# Mutating a minibinder against an archaeal antitoxin

The target is an antitoxin from a Thermoprotei archaeon.

Target sequence: MVHRFKWIVVDPNVCRGKPVFRGTRVLVSDILEMLASGMSIENVLEEYSQLTREIILEALAAELLKRKHRVIPLPA

Starting binder sequence: PSLEERIEEEISIRRAVRSIMRLLRMRRSGELSEEEAIDRIFRLFRSTMRRFGITALVKLVLRVARRIEPEDVDVAPNAVYKLLEAERAAQ

Backbone model:
Amino acid sequence: MVHRFKWIVVDPNVCRGKPVFRGTRVLVSDILEMLASGMSIENVLEEYSQLTREIILEALAAELLKRKHRVIPLPA
Amino acid sequence: PSLEERIEEEISIRRAVRSIMRLLRMRRSGELSEEEAIDRIFRLFRSTMRRFGITALVKLVLRVARRIEPEDVDVAPNAVYKLLEAERAAQ
Repeated sequence: MVHRFKWIVVDPNVCRGKPVFRGTRVLVSDILEMLASGMSIENVLEEYSQLTREIILEALAAELLKRKHRVIPLPA
Repeated sequence: PSLEERIEEEISIRRAVRSIMRLLRMRRSGELSEEEAIDRIFRLFRSTMRRFGITALVKLVLRVARRIEPEDVDVAPNAVYKLLEAERAAQ
């Protein structure tokens, strides 16, 4: 299956390669944990008005993929 | 949501986690093909989202993500991608 993220960026130079939303330094994992903790999707959308079902599904895929790569910061 | 609805959702999520972890183990042991594991996990993700909404799917996926092994990344993310493609086709 060939695919790419439209809304998620994984870049070793940004947040140590952790998935972020495109154009931001906002961690995908932080948004997903807010949703899982019972924060209403309406409250999350006040901060991140572009969240759609499609974007959330991309974020979930990215969260699962990060187990494949662990970014280890270089010492210097 | 009522107390009953919250309990039903939690029970369903716990069962789905157990089922997904079993399917992943079966894939790693060779008892299931990669494609069959992806399809079965996709169906569990889809069922959870249809019955209890996207937030329940987020809870389910996060619990799976904390428990998967490195070699599961050829299976579990692709089940989500299959769901994403199904959502795009419905537009």

All structures and binding effects described here are predicted by computer, not measured in a laboratory.

## The binder's helix 4

Trial 1. What happens on mutating the binder's arginine 88 to alanine, in helix 4?

Result: The modelled interface improves greatly, and the mutation is kept. Arg88 forms salt bridges with the target's Glu54 and Glu58 but also lies near its positively charged Lys6. Ala88 makes no lasting contact. Relief from that repulsion may outweigh the lost bridges.

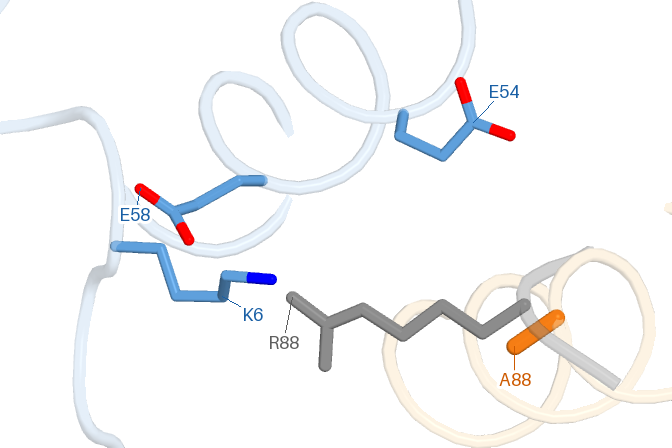
Arginine 88 to alanine near the target's Lys6, Glu54 and Glu58, with the old side chain gray, the new one orange and target residues blue. Throughout, dashed lines are the polar contacts of just the one model drawn; the text follows the consensus of the predictions, so the two can differ.

Trial 2. How does the binder respond to proline 77 to valine together with tyrosine 81 to phenylalanine?

Result: Computed binding goes up, and both mutations are carried forward. Val77, like the proline, rests against the target's Leu64 and Leu65. Phe81 retains the tyrosine's contacts with the target's His3 and Ala61 and adds Met1 and Phe5, while the binder's Asp74 gains a salt bridge to Lys68. Nonpolar side chains plausibly suit this largely oily patch, but neither mutation can claim the gain alone.

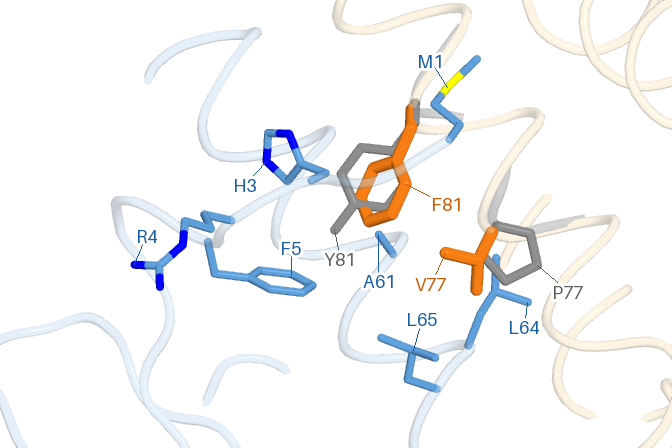
Proline 77 to valine and tyrosine 81 to phenylalanine, with the target's Met1, His3, Phe5, Ala61, Leu64 and Leu65.

Trial 3. What follows from proline 70 to valine and phenylalanine 81 to isoleucine, both in helix 4?

Result: Computed binding stays about level, so neither is adopted. Val70 keeps the proline's contact with the target's Lys68 and adds Val71. The smaller Ile81 holds on to the target's His3 but loses Met1, Phe5 and Ala61. Either the effects offset each other or the ring's wider reach is dispensable.

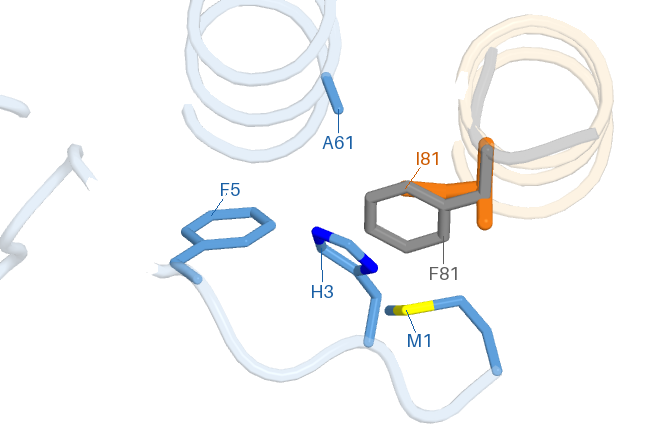
Phenylalanine 81 to isoleucine, with the target's Met1, His3, Phe5 and Ala61.

## The binder's helix 2

Trial 4. Does methionine 49 to leucine make a difference?

Result: The modelled interface is essentially unchanged, and Met49 stays. Both side chains only graze the target's Arg53, so swapping one nonpolar group for another probably has little to act on.

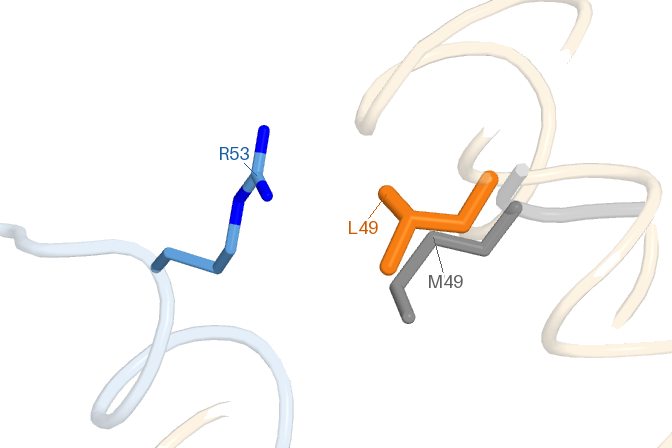
Methionine 49 to leucine beside the target's Arg53.

## Helices 3 and 4 along the target's helical face

Trial 5. What is the effect of leucine 62 to histidine in helix 3, with valine 80 to tyrosine in helix 4?

Result: This binder is much less likely to bind, by the model, and is discarded. His62 hydrogen-bonds to the target's Glu63 but gives up the leucine's packing against Leu32. Where Val80 touches just the target's Ala61, Tyr80 also reaches Leu57, Leu60 and Leu64, and hydrogen-bonds to the Leu57 backbone. Meanwhile the binder's Ala76, Phe81 and Leu83 lose contacts. The bulky ring may crowd a snug surface, or the polar histidine may be a poor substitute beside Leu32.

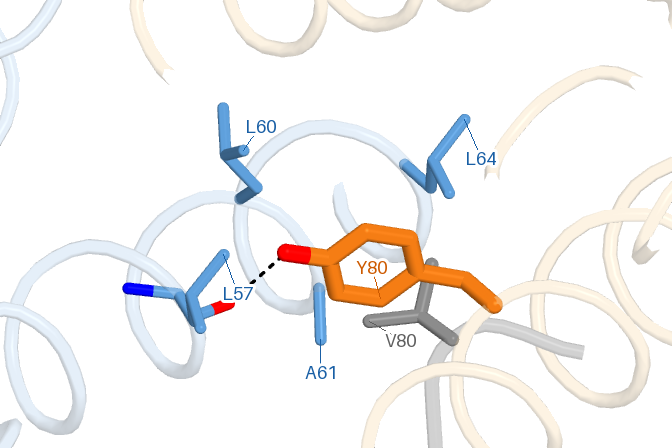
Valine 80 to tyrosine among the target's Leu57, Leu60, Ala61 and Leu64.

Trial 6. How does threonine 55 to isoleucine, in helix 3, fare alongside phenylalanine 81 to tyrosine?

Result: The modelled interface deteriorates sharply, and both are dropped. Thr55 only brushes the target's Leu35 and Ala36. Ile55 settles against Leu35, but the binder's Val58 loses its own contact there. Tyr81 keeps the target's His3 and Ala61 without Met1 or Phe5. Isoleucine may be displacing a useful neighbour, though this pair cannot establish that.

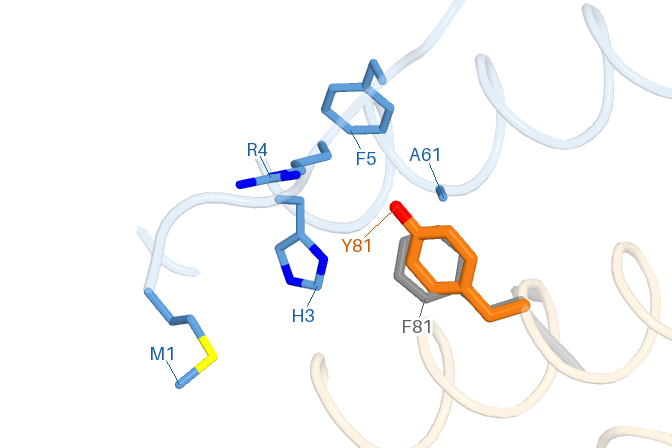
Phenylalanine 81 to tyrosine, with the target's Met1, His3, Arg4, Phe5 and Ala61.

Trial 7. What comes of lysine 82 to glutamate and alanine 88 to threonine, in helix 4?

Result: Computed binding hardly moves, and the best design so far stands. Lys82 skims the target's Met1, whereas Glu82 has no stable contact. Ala88 and Thr88 both merely brush the target's Glu54. These positions seem peripheral enough to accept a charge reversal and a small polar group.

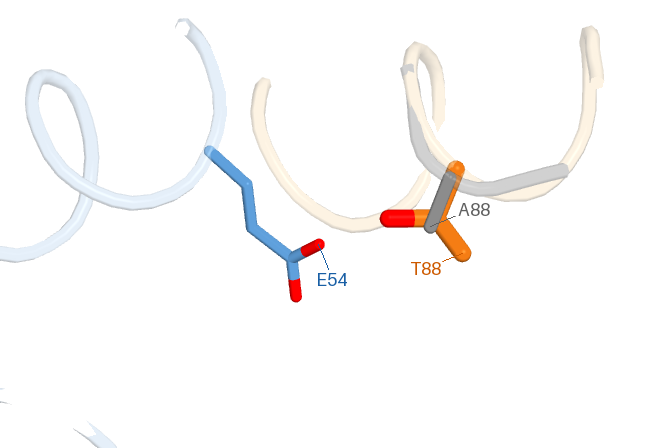
Alanine 88 to threonine near the target's Glu54.

Trial 8. What happens with threonine 55 to asparagine plus leucine 84 to methionine, in helix 4?

Result: The modelled interface improves, making this the best design so far. Unlike the loosely touching threonine, Asn55 packs against the target's Leu35 and hydrogen-bonds to the backbone of Leu35 and Met39. Its amide seems well suited to backbone groups exposed where a target helix turns into a loop. Met84 keeps the leucine's contacts with the target's Leu57 and Glu58 but loses His3, and the binder's Glu87 loses its salt bridge to Arg53. The hydrogen bonds are an appealing explanation, although methionine may contribute.

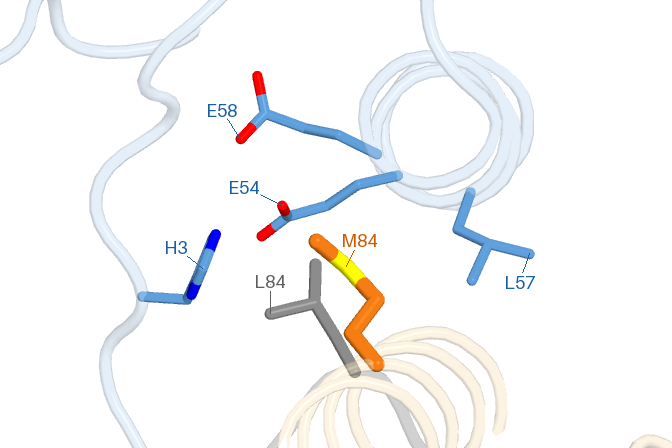
Leucine 84 to methionine, with the target's His3, Glu54, Leu57 and Glu58.

Trial 9. How does alanine 76 to glycine, in helix 4, affect the design?

Result: By the model, it is about as likely to bind as before, and Ala76 remains. Without the methyl group, packing on the target's Leu64 fades to a light touch. The binder's Ala65 picks up contact with that leucine, which may compensate.

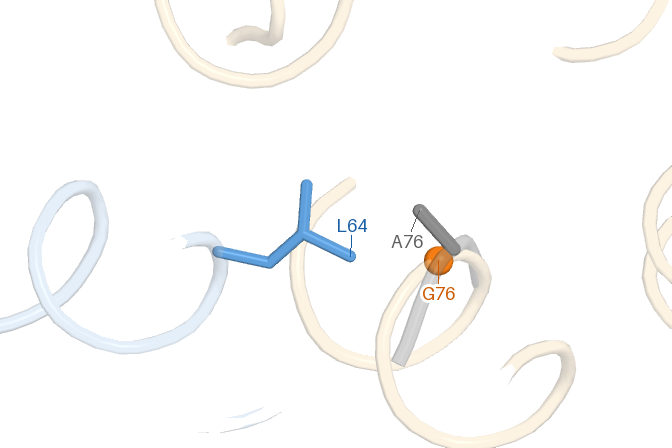
Alanine 76 to glycine beside the target's Leu64.

Trial 10. What if phenylalanine 81 to tyrosine is combined with methionine 84 to phenylalanine?

Result: Computed binding goes down, so the pair is rejected. Tyr81 retains the target's Ala61 but loses His3 and Phe5. Phe84 leaves the target's Leu57 and Glu58, where methionine packs, and meets Glu54 instead. A rigid ring may fit this spot less well than a flexible chain.

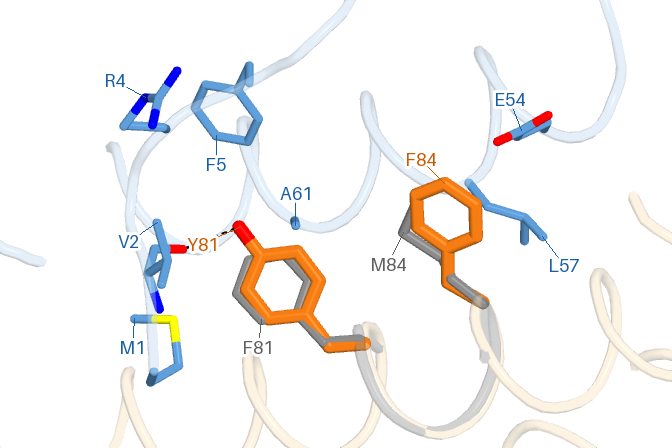
Phenylalanine 81 to tyrosine and methionine 84 to phenylalanine, with the target's Phe5, Glu54, Leu57 and Ala61.

Trial 11. What do lysine 59 to arginine, in helix 3, and glutamate 87 to glutamine, in helix 4, do together?

Result: The modelled interface holds steady, and neither is retained. Arg59 lies against the target's Ala36 as lysine does, adding a hydrogen bond to its backbone. Gln87 makes lighter contact with the target's Leu57 than glutamate does. An extra hydrogen bond need not pay off, perhaps because water could satisfy the same groups.

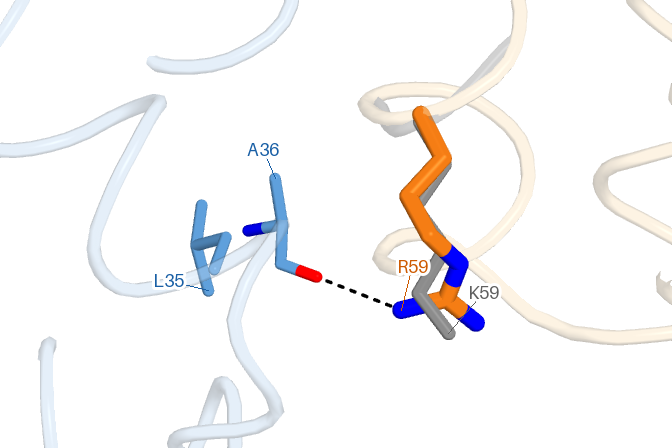
Lysine 59 to arginine, with the target's Leu35 and Ala36.

Trial 12. What is the outcome of isoleucine 54 to leucine and asparagine 55 to threonine, neighbours in helix 3?

Result: The design becomes less likely to bind, by the model, and is set aside. Leu54 keeps the target's Arg53 and Ile56 but misses Ile41, which isoleucine reaches. Thr55 rests on the target's Ala36, without the asparagine's backbone hydrogen bonds or its Leu35 packing. Either loss could account for the decline.

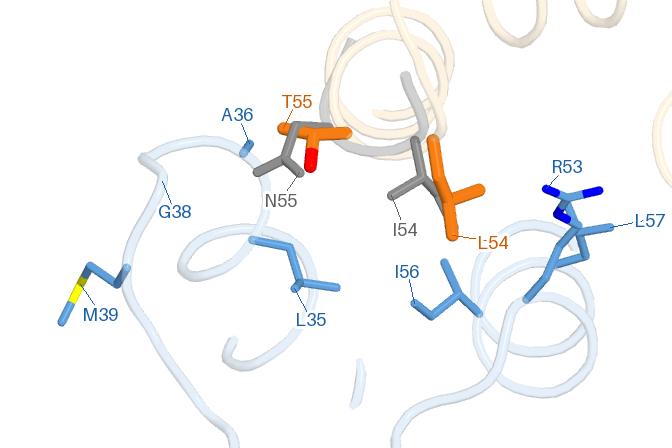
Isoleucine 54 to leucine and asparagine 55 to threonine, with the target's Leu35, Ala36, Met39, Arg53 and Ile56.

Trial 13. Where does asparagine 55 to phenylalanine, paired with phenylalanine 81 to serine, lead?

Result: Computed binding goes down steeply, and both mutations are abandoned. Phe55 packs against the target's Leu35 and Ile41, but its ring cannot replace the hydrogen bonds, and the binder's Ile54 loses Ile41. Tiny, polar Ser81 keeps none of the packing on the target's His3, Phe5 and Ala61. Both sites lose interactions, so the blame cannot be divided.

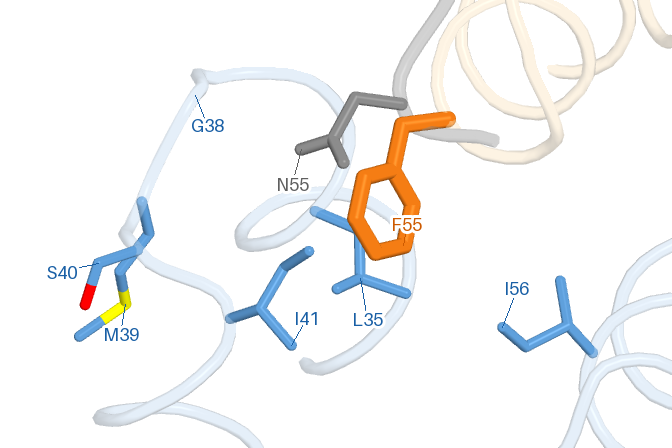
Asparagine 55 to phenylalanine, with the target's Leu35, Met39 and Ile41.

## Helix 4 and the loop before it

Trial 14. How does the binder take valine 77 to alanine and asparagine 78 to proline?

Result: There is a large deterioration in the modelled interface, and the pair is dropped. Ala77 still touches the target's Leu65 but no longer Leu64. Asn78 only grazes the target's Met1, and Pro78 has no persistent contact. Thinner packing may matter, as may strain from proline, which cannot donate a helical backbone hydrogen bond.

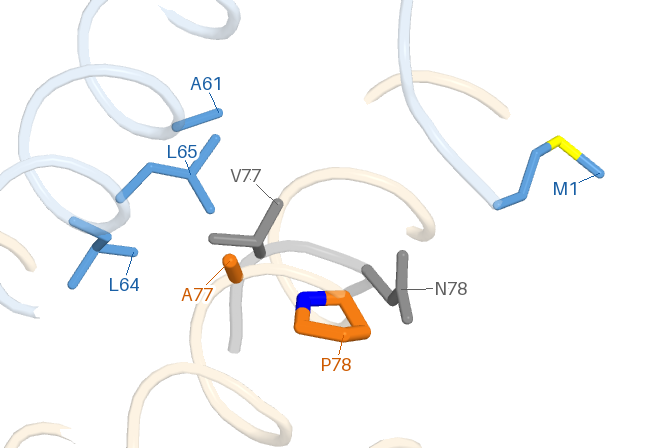
Valine 77 to alanine and asparagine 78 to proline, with the target's Met1, Ala61, Leu64 and Leu65.

Trial 15. What does phenylalanine 81 to tyrosine do on its own?

Result: Computed binding is about the same, and Phe81 stays. Tyr81 gives up the target's Phe5 and Ala61 but packs against His3 and hydrogen-bonds to it, apparently an even trade. This points to Phe84 as the problem in trial 10. Less directly, since the surrounding sequence differs, it suggests that Ile55 matters in trial 6 and Val77 in trial 2.

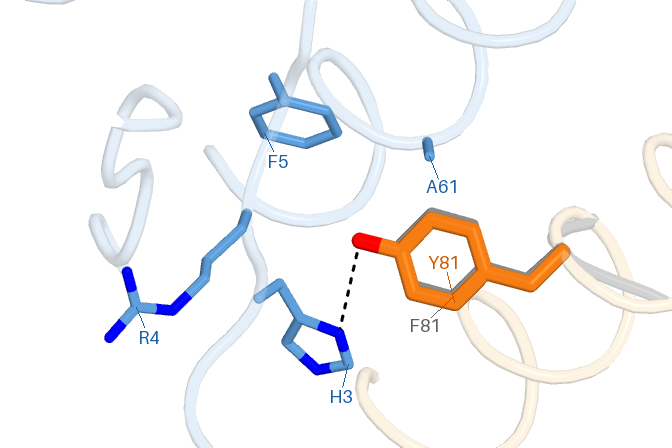
Phenylalanine 81 to tyrosine, with the target's His3, Arg4, Phe5 and Ala61.

Trial 16. Do glutamate 69 to glutamine, in the loop, and glutamate 87 to serine alter the prediction?

Result: The modelled interface shows no clear change, so both glutamates remain. Neither residue at 69 holds a contact with the target, and Ser87 only skims the target's Leu57, against which Glu87 packs. Neither negative charge appears essential.

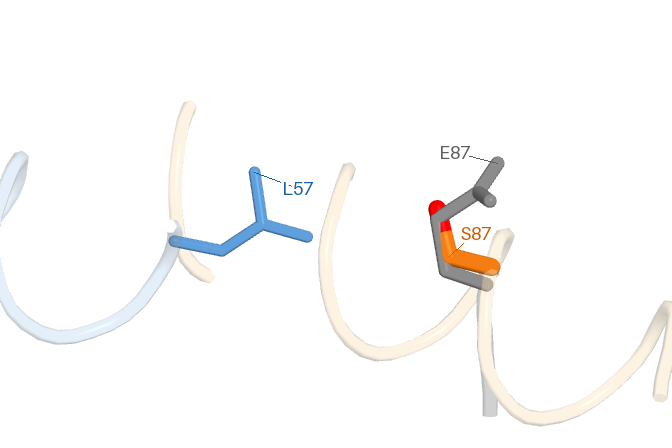
Glutamate 87 to serine beside the target's Leu57.

Trial 17. What about glutamate 85 to methionine, in helix 4?

Result: The model finds binding about equally likely, and Glu85 is kept. Glutamate brushes the target's Met1, while methionine finds no regular partner. Added nonpolar surface presumably offers little unless it is buried.

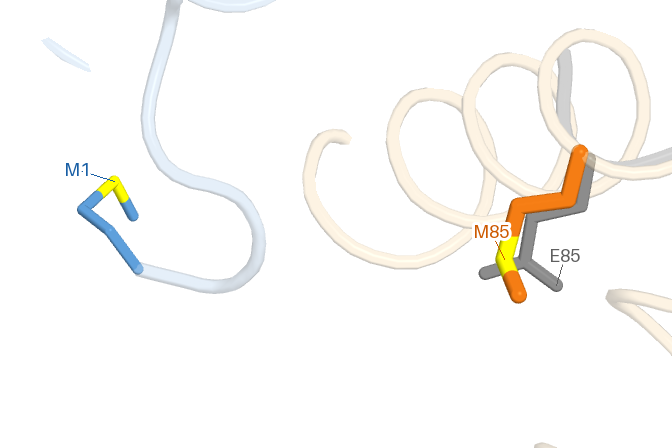
Glutamate 85 to methionine near the target's Met1.

## What this target wants from a binder

The overall best design comes from trial 8 and carries Asn55, Val77, Phe81, Met84 and Ala88. Its interface is confidently predicted, and by the model it is far more likely to bind than the starting binder.

Final binder sequence: PSLEERIEEEISIRRAVRSIMRLLRMRRSGELSEEEAIDRIFRLFRSTMRRFGINALVKLVLRVARRIEPEDVDVAVNAVFKLMEAEAAAQ

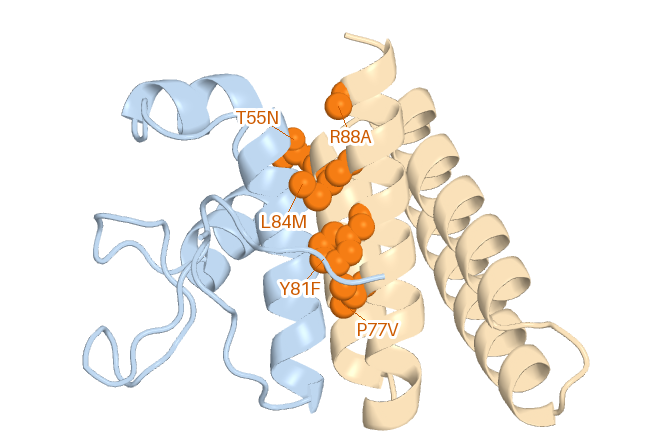
The final complex, with the target pale blue, the binder pale orange and side chains that differ from the start as orange spheres.

The predictions favor a nonpolar face formed by the binder's helices 3 and 4. Ile54, Leu57, Val58, Val61 and Leu62 cover a target surface that includes Leu32, Leu35, Ile41, Ile56, Leu60 and Leu64, while Val77, Val80 and Met84 meet the target's Leu57, Ala61, Leu64 and Leu65. Some of these, including binder positions 57, 58 and 61, are never varied, so their importance is inferred from contacts alone.

At the edges, the predictions favor asparagine at binder position 55, bonding to the target's backbone, and a sizeable side chain at 81, against the target's His3: phenylalanine, tyrosine or apparently isoleucine. Position 88 does best small and uncharged. Binder positions 49, 69, 82, 85 and 87 tolerate the substitutions tried.

The clearest things to avoid are arginine at binder position 88, near the target's Lys6, and phenylalanine at 84. Paired mutations also cast doubt on bulky nonpolar groups at 55, leucine at 54, histidine at 62, alanine at 77, proline at 78, tyrosine at 80 and serine at 81. Overall, the predictions favor side chains that fit without displacing their neighbours over those that simply add contacts.